# A helical minibinder at the pocket of pantothenate synthetase

The binder covers a pocket and its rim on pantothenate synthetase from Planctomycetota. Its C-terminal end reaches into the largely hydrophobic pocket, its first helix lies along a long loop, and its third and fourth helices meet an arginine-rich edge. Structures and outcomes here are computed, not measured: each change in binding reflects how a structure prediction model rates that variant's interface.

Target sequence: MQNVTTISEVRQILHEVRRSGKSIGCVPTMGALHEGHLSLIEVAVEQSDFVVVTIFVNPTQFAPHEDLSKYPRPLERDLKLCTEAGASLVFHPSAEEMYAKDSQISVTVGSLADCWEGASRPDHFDGVATVVTKLFNVVQPDLAFFGAKDYQQQSIIRAMCRDLDIPVKIVTCPTIREESGLALSSRNVYLSDQEREIAVHISQALLRARERYADAEWSLEQLRKTLRQELNETGGLELDYATIVDPTTLEEVLEKQNTMVALIAARVGTTRLIDNMELSLKS

Starting binder: SEEEIYERGLLLLYYMANKNKEEGEKWANLLREAHEKGLESILDVLREFYKEFPEEVDKFYDIMDSF

In silico complex, binder last:
Amino acid sequence: MQNVTTISEVRQILHEVRRSGKSIGCVPTMGALHEGHLSLIEVAVEQSDFVVVTIFVNPTQFAPHEDLSKYPRPLERDLKLCTEAGASLVFHPSAEEMYAKDSQISVTVGSLADCWEGASRPDHFDGVATVVTKLFNVVQPDLAFFGAKDYQQQSIIRAMCRDLDIPVKIVTCPTIREESGLALSSRNVYLSDQEREIAVHISQALLRARERYADAEWSLEQLRKTLRQELNETGGLELDYATIVDPTTLEEVLEKQNTMVALIAARVGTTRLIDNMELSLKS
Amino acid sequence: SEEEIYERGLLLLYYMANKNKEEGEKWANLLREAHEKGLESILDVLREFYKEFPEEVDKFYDIMDSF
């Protein structure tokens, strides 16, 4: 496995890969890799001839003048994990490589960024759209791989590729879960044993919504109300939102569709957790 | 693993130091001391930090978990 730090190096290597007729898969990351990232790399290896993992902590999502050079970076460990997962190339640029000091251009997301997670996180998804557009222009992948757990993010990246005519196929990979059904998350370490038992109610409520969805006796309005009620009645859980939306627009449409997505955000103790499941009339 | 949790915890606290140098450095020192005592001490420090600075922790993970 090779690793490089400059756009010039990435473009030189990938030019030869494309000339050989190989497909390129991309797995964007911010490093500190865990089982969720490794699952994406494994899927990318299955579906692509050449897999590029990007490791880049986007400074526009931090304060613009913060010096990140003194932060611990588990790069050596991350490179080892990428090799073991079957990645072909790691691109780990500096902020200065990715962003000129006087950068003038960015990507702004419309109303798709204003709901759900975006409602409490202004400008977050603009930063995501900007850095992913830059990474796609550098790597020029055929396929890019994202986890389903951050559903709004992958929806925004899909809309970005559609609206800007970016020829990248977005592959959304299934959420990795603990045996209990709890979605894997870096924040799970903050949960006590009792809080973990409470948090399982998030995935259980999603599973019940999925089972009910194909049943004509359940209207969308009833499904949304029941989802919210079950979570609000769970002691030790503070609901932020629970809904069922169109998987592309993230809007609460009036009638059931062949596929929709249930979205939940909640606090268990101080820990904020998100989860989702696709709902289908063909269960 | 204990080492993964410790390393991510240090990164979080250095992120905090860019917002508030005194608090970030104070908590980073507490985490280093806890590292010598083992996983339970590490988790106690990190959970207490989350309880005191929930918005900063959520923003950090929202950024780091963007991909």

Each trial mutates the incumbent, the best binder so far, and is compared with it.

## The first helix and the arginine-rich edge

Trial 1 combines R to H at position 8, Y to D at position 15 and K to R at position 51. Predicted binding is unchanged. In the first helix, H8 keeps touching target A32 but gives up arginine's backbone hydrogen bonds, and D15 loses the packing against target F62. In the third helix, R51 rests on target T270 as lysine did. The lost contacts seem dispensable, or are offset by removing a positive charge near target R77.

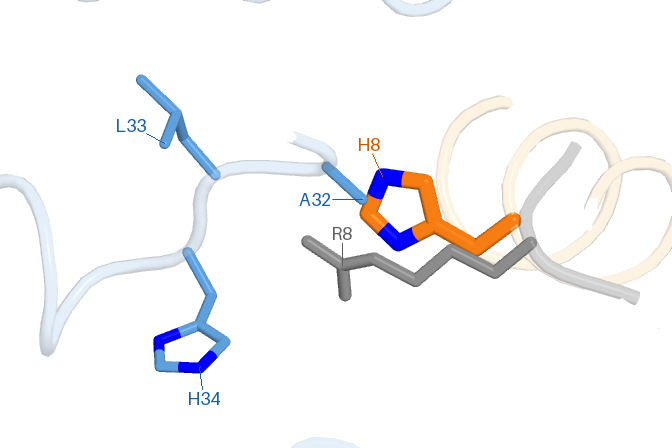
R to H at position 8 beside target A32, L33 and H34, with the old side chain gray, the new one orange and target residues blue. Dashes in these pictures mark polar contacts in a single prediction; the description keeps to bonds found in a majority of the models.

Trial 2 makes E to V at position 4, Y to E at position 50, D to Q at position 62 and S to L at position 66. Computed binding goes down sharply. E50 gains hydrogen bonds to target T270 and T271, and L66 reaches target V128. However, V4 cannot pair with target R77, and Q62 forfeits salt bridges to target R121 and R187. Removing these charge pairs may outweigh the gains.

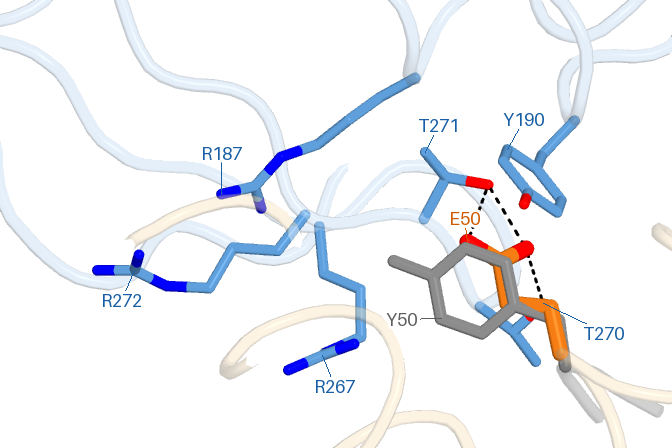
Y to E at position 50, with target Y190, T270, T271 and R272.

Trial 3 brings R to F at position 8, N to E at position 18 and I to E at position 63. The variant ranks worse. F8 touches target A32 and S186, while E18 moves from target E66 to Q61 and F62. In the fourth helix, E63 hydrogen-bonds to target Q61 but abandons isoleucine's packing on target M30 and F62. A carboxylate plausibly suits that greasy patch poorly.

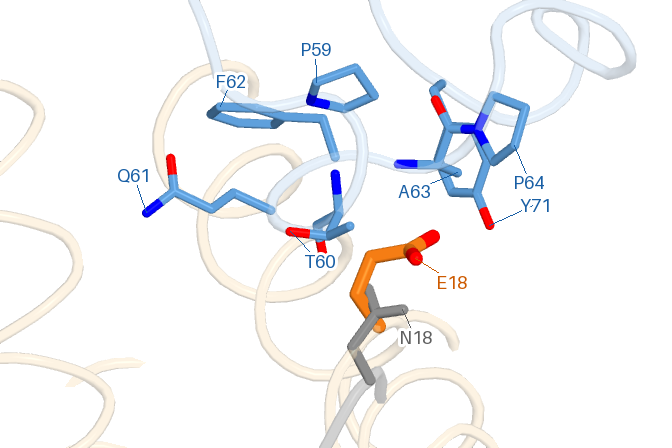
N to E at position 18, near target Q61, F62 and Y71.

In trial 4, the mutations are R to Q at position 8, L to F at position 10 and D to E at position 62. The modelled interaction gets weaker. Q8 hydrogen-bonds to target S186, and F10 adds packing on target Y71 and P72. E62 keeps the salt bridge to target R121 but loses R187, suggesting that length matters here as well as charge.

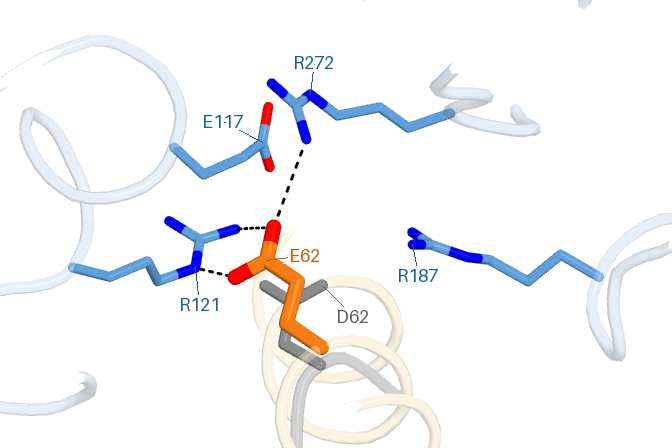
D to E at position 62, among target E117, R121 and R187.

## The long loop and the pocket

Trial 5 joins E to L at position 4, L to K at position 11, Y to F at position 14 and N to E at position 18. The set is predicted to be tolerated. L4 trades target R77 for A32, K11 and E18 only graze the loop, and F14 retains target Y71 but not P72. The thinner contacts do not explain why the ranking holds.

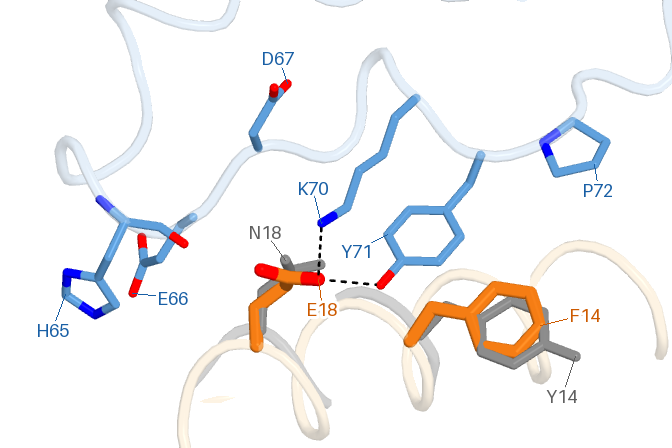
Y to F at position 14 and N to E at position 18, beside target E66, Y71 and P72.

Trial 6 introduces E to A at position 7, L to M at position 11, R to K at position 47 and F to Y at position 67. Computed binding stays about level. A7 and M11 make only glancing contact, and K47 stays on target Y190 without arginine's backbone hydrogen bonds. Y67 still occupies the pocket against target P28, M30, V131, V132 and F146, which apparently has room for the hydroxyl.

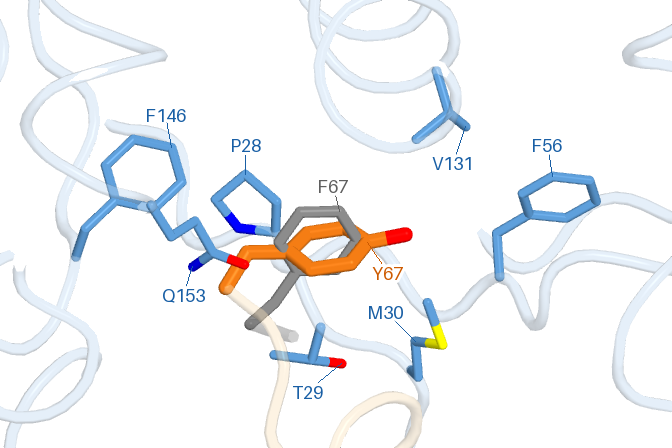
F to Y at position 67, among target P28, M30, V131 and F146.

## The polar rim

Trial 7 makes E to D at position 4, Y to Q at position 50 and D to E at position 65. Predicted binding is improved, and this variant becomes the incumbent. D4 preserves the salt bridge to target R77. Q50 hydrogen-bonds to target T270 and T271, though E50 did so too in trial 2. Where aspartate reached only target S186, the longer E65 also hydrogen-bonds to target S185 and pairs with R187. This richer network is a plausible source of the gain, although no mutation is tested alone.

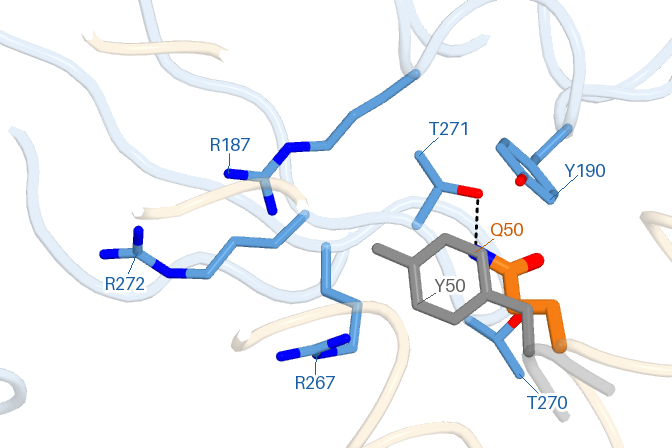
Y to Q at position 50, with target Y190, T270, T271 and R272.

Trial 8 applies S to L at position 1, A to T at position 17 and R to Y at position 47. The result ranks far worse. Positions 1 and 17 scarcely meet the target in either form. Y47 turns toward target S192 and E195, leaving Y190 and the backbone of V189 and L191. Since K47 was tolerated without those backbone bonds, losing the positive charge or the packing on target Y190 may matter more.

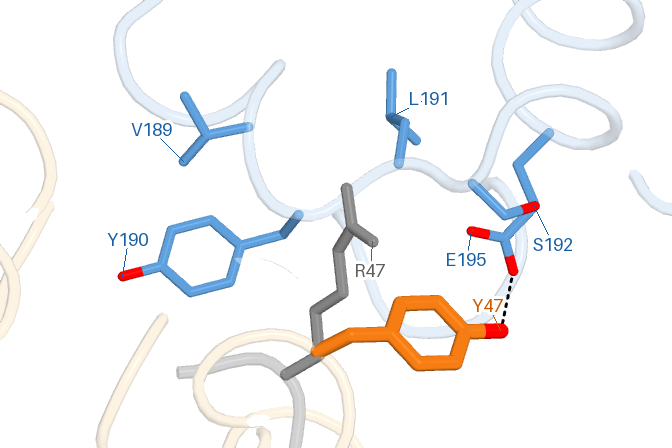
R to Y at position 47, beside target V189, Y190, L191, S192 and E195.

## The pocket mouth and its flanks

Trial 9 combines N to Q at position 18, V to I at position 57, I to V at position 63 and F to Y at position 67. Predicted binding is reduced. Q18 gains contacts with target D67 and Y71, I57 reaches target Y190, and the smaller V63 keeps isoleucine's partners. Y67 loses target V128 and the backbone bond to H37, but it did so in trial 6 without a net penalty. The contacts leave this decline unexplained.

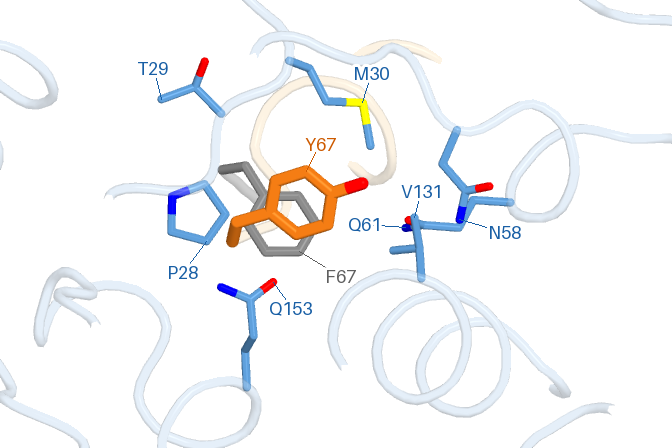
F to Y at position 67, with target P28, M30, V131 and Q153.

Trial 10 brings K to Y at position 19, L to S at position 43, I to W at position 63 and M to A at position 64. Together they are predicted to be very damaging. Y19 loses a salt bridge to target E66, while position 43 still only brushes target V189. Bulky W63 loses target Q61, and A64 gives up methionine's packing on target M30, V57 and F62, probably leaving that hydrophobic patch underfilled.

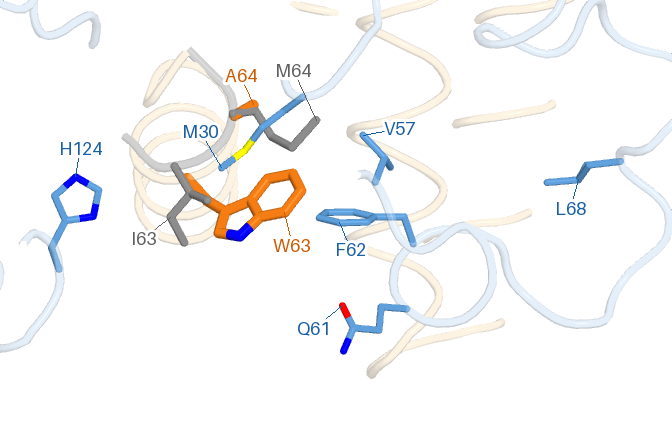
I to W at position 63 and M to A at position 64, near target M30, V57, Q61 and F62.

Trial 11 comprises N to I at position 18, L to I at position 46, R to F at position 47 and D to Y at position 58. Computed binding goes down steeply. The model cannot place this variant reliably, so its contacts are unknown. In the incumbent, N18 touches target E66, L46 and R47 lie against target Y190, and D58 pairs with target R267. Replacing three polar side chains with greasy or aromatic ones may be the problem.

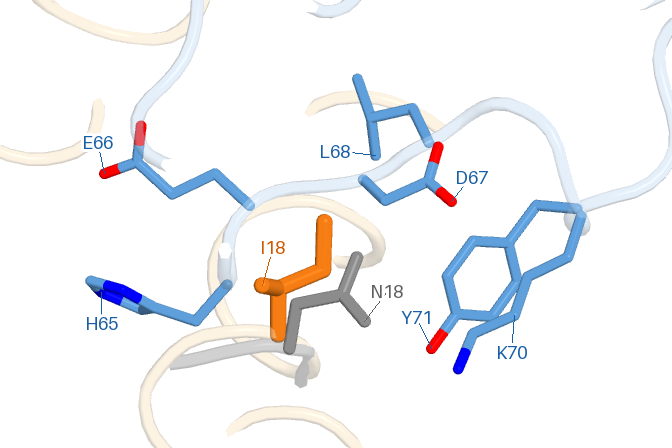
N to I at position 18, laid onto the incumbent's pose near target E66, D67 and Y71.

Trial 12 makes D to N at position 4, I to T at position 63, E to M at position 65 and S to T at position 66. The modelled interaction gets much weaker. N4 loses the salt bridge to target R77, and T63 barely reaches target M30. M65 cannot sustain the polar network with target S185, S186 and R187, while T66 adds a contact with target H124. The losses at positions 63 and 65 are the likeliest causes.

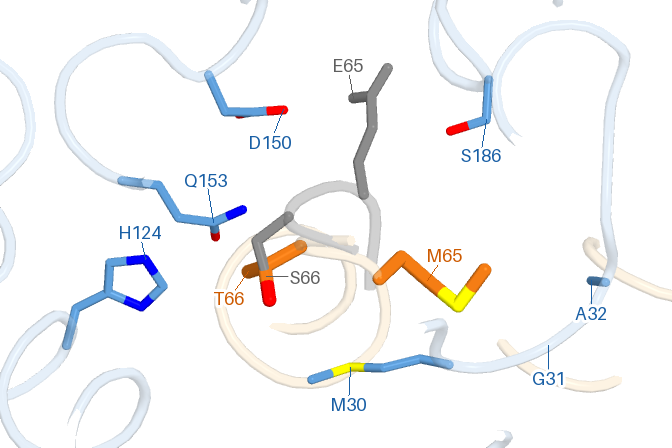
E to M at position 65 and S to T at position 66, near target M30, H124, Q153 and S186.

## The first helix along the loop

Trial 13 joins D to E at position 4, R to L at position 8, L to F at position 11 and N to E at position 18. The variant ranks better and becomes the incumbent. E4 touches target R77 without a salt bridge, and L8 makes little contact. Where leucine met only target R73, F11 also packs on target V57, L68 and Y71. E18 pairs with target K70 and hydrogen-bonds to target Y71 and the D67 backbone. It made no such bonds in trials 3 and 5, so its fit may depend on neighbors such as F11.

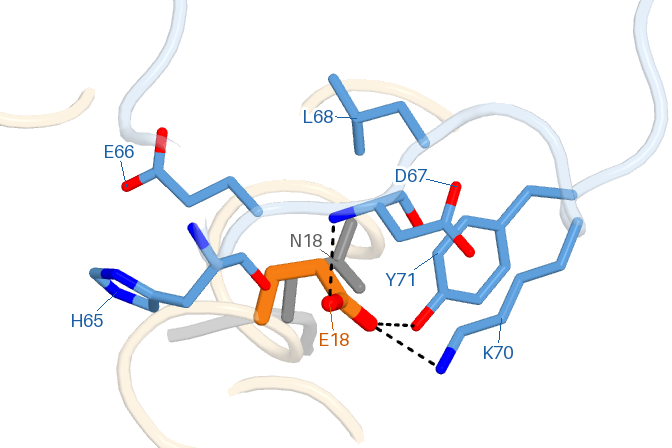
N to E at position 18, with target E66, D67, K70 and Y71.

Trial 14 introduces E to D at position 3, Y to L at position 14 and I to Y at position 63. Predicted binding is reduced. The pose shifts, and D3 loses a faint contact with target R77. L14 leaves target Y71 and P72 for F62, A63 and E66, while Y63 loses target Q61 and F62. Binder F11 also slips off the loop, suggesting that these side chains seat the helix together.

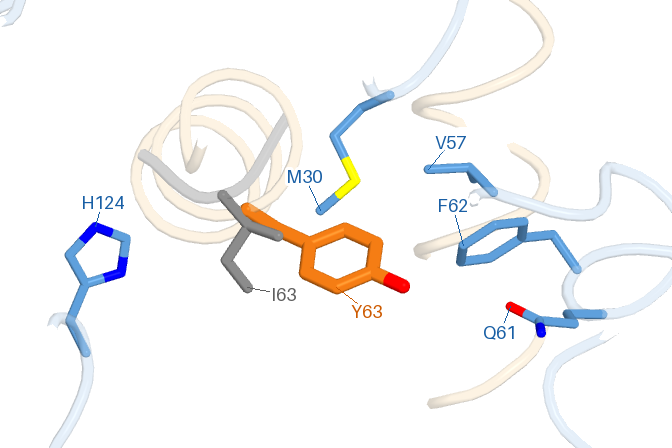
I to Y at position 63, near target M30, V57, Q61 and F62.

## What the target wants from a binder

The best design comes from trial 13 and carries forward Q50 and E65 from trial 7. It ranks far better than the start, with a confidently predicted interface.

Final binder: SEEEIYELGLFLLYYMAEKNKEEGEKWANLLREAHEKGLESILDVLREFQKEFPEEVDKFYDIMESF

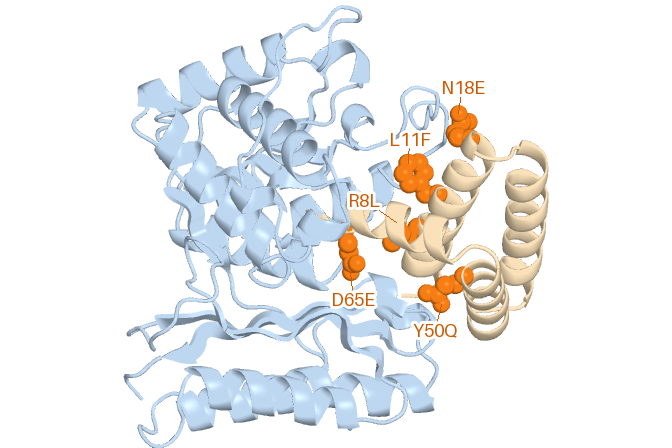
The final complex, with the target pale blue, the binder pale orange and side chains that differ from the start as orange spheres.

Because mutations come in groups, preferences at single positions are inferences. The predictions favor an aromatic ring at binder position 67 in the pocket, with I63 and M64 covering target M30. On the rim, they favor acidic D58, D62 and E65 facing arginines, Q50 beside the target threonines, and L46, Y61 and a basic residue at position 47 around target Y190. Along the loop, they favor F11 and an aromatic residue at position 14 against target Y71, with E18 reaching target K70. Binder positions 4 and 8 appear more permissive.

The predictions argue against neutralizing the rim's acids, placing an aromatic residue at position 47, or shrinking M64. Every variant replacing I63 also ranks worse, whether the substitute is smaller, larger or charged.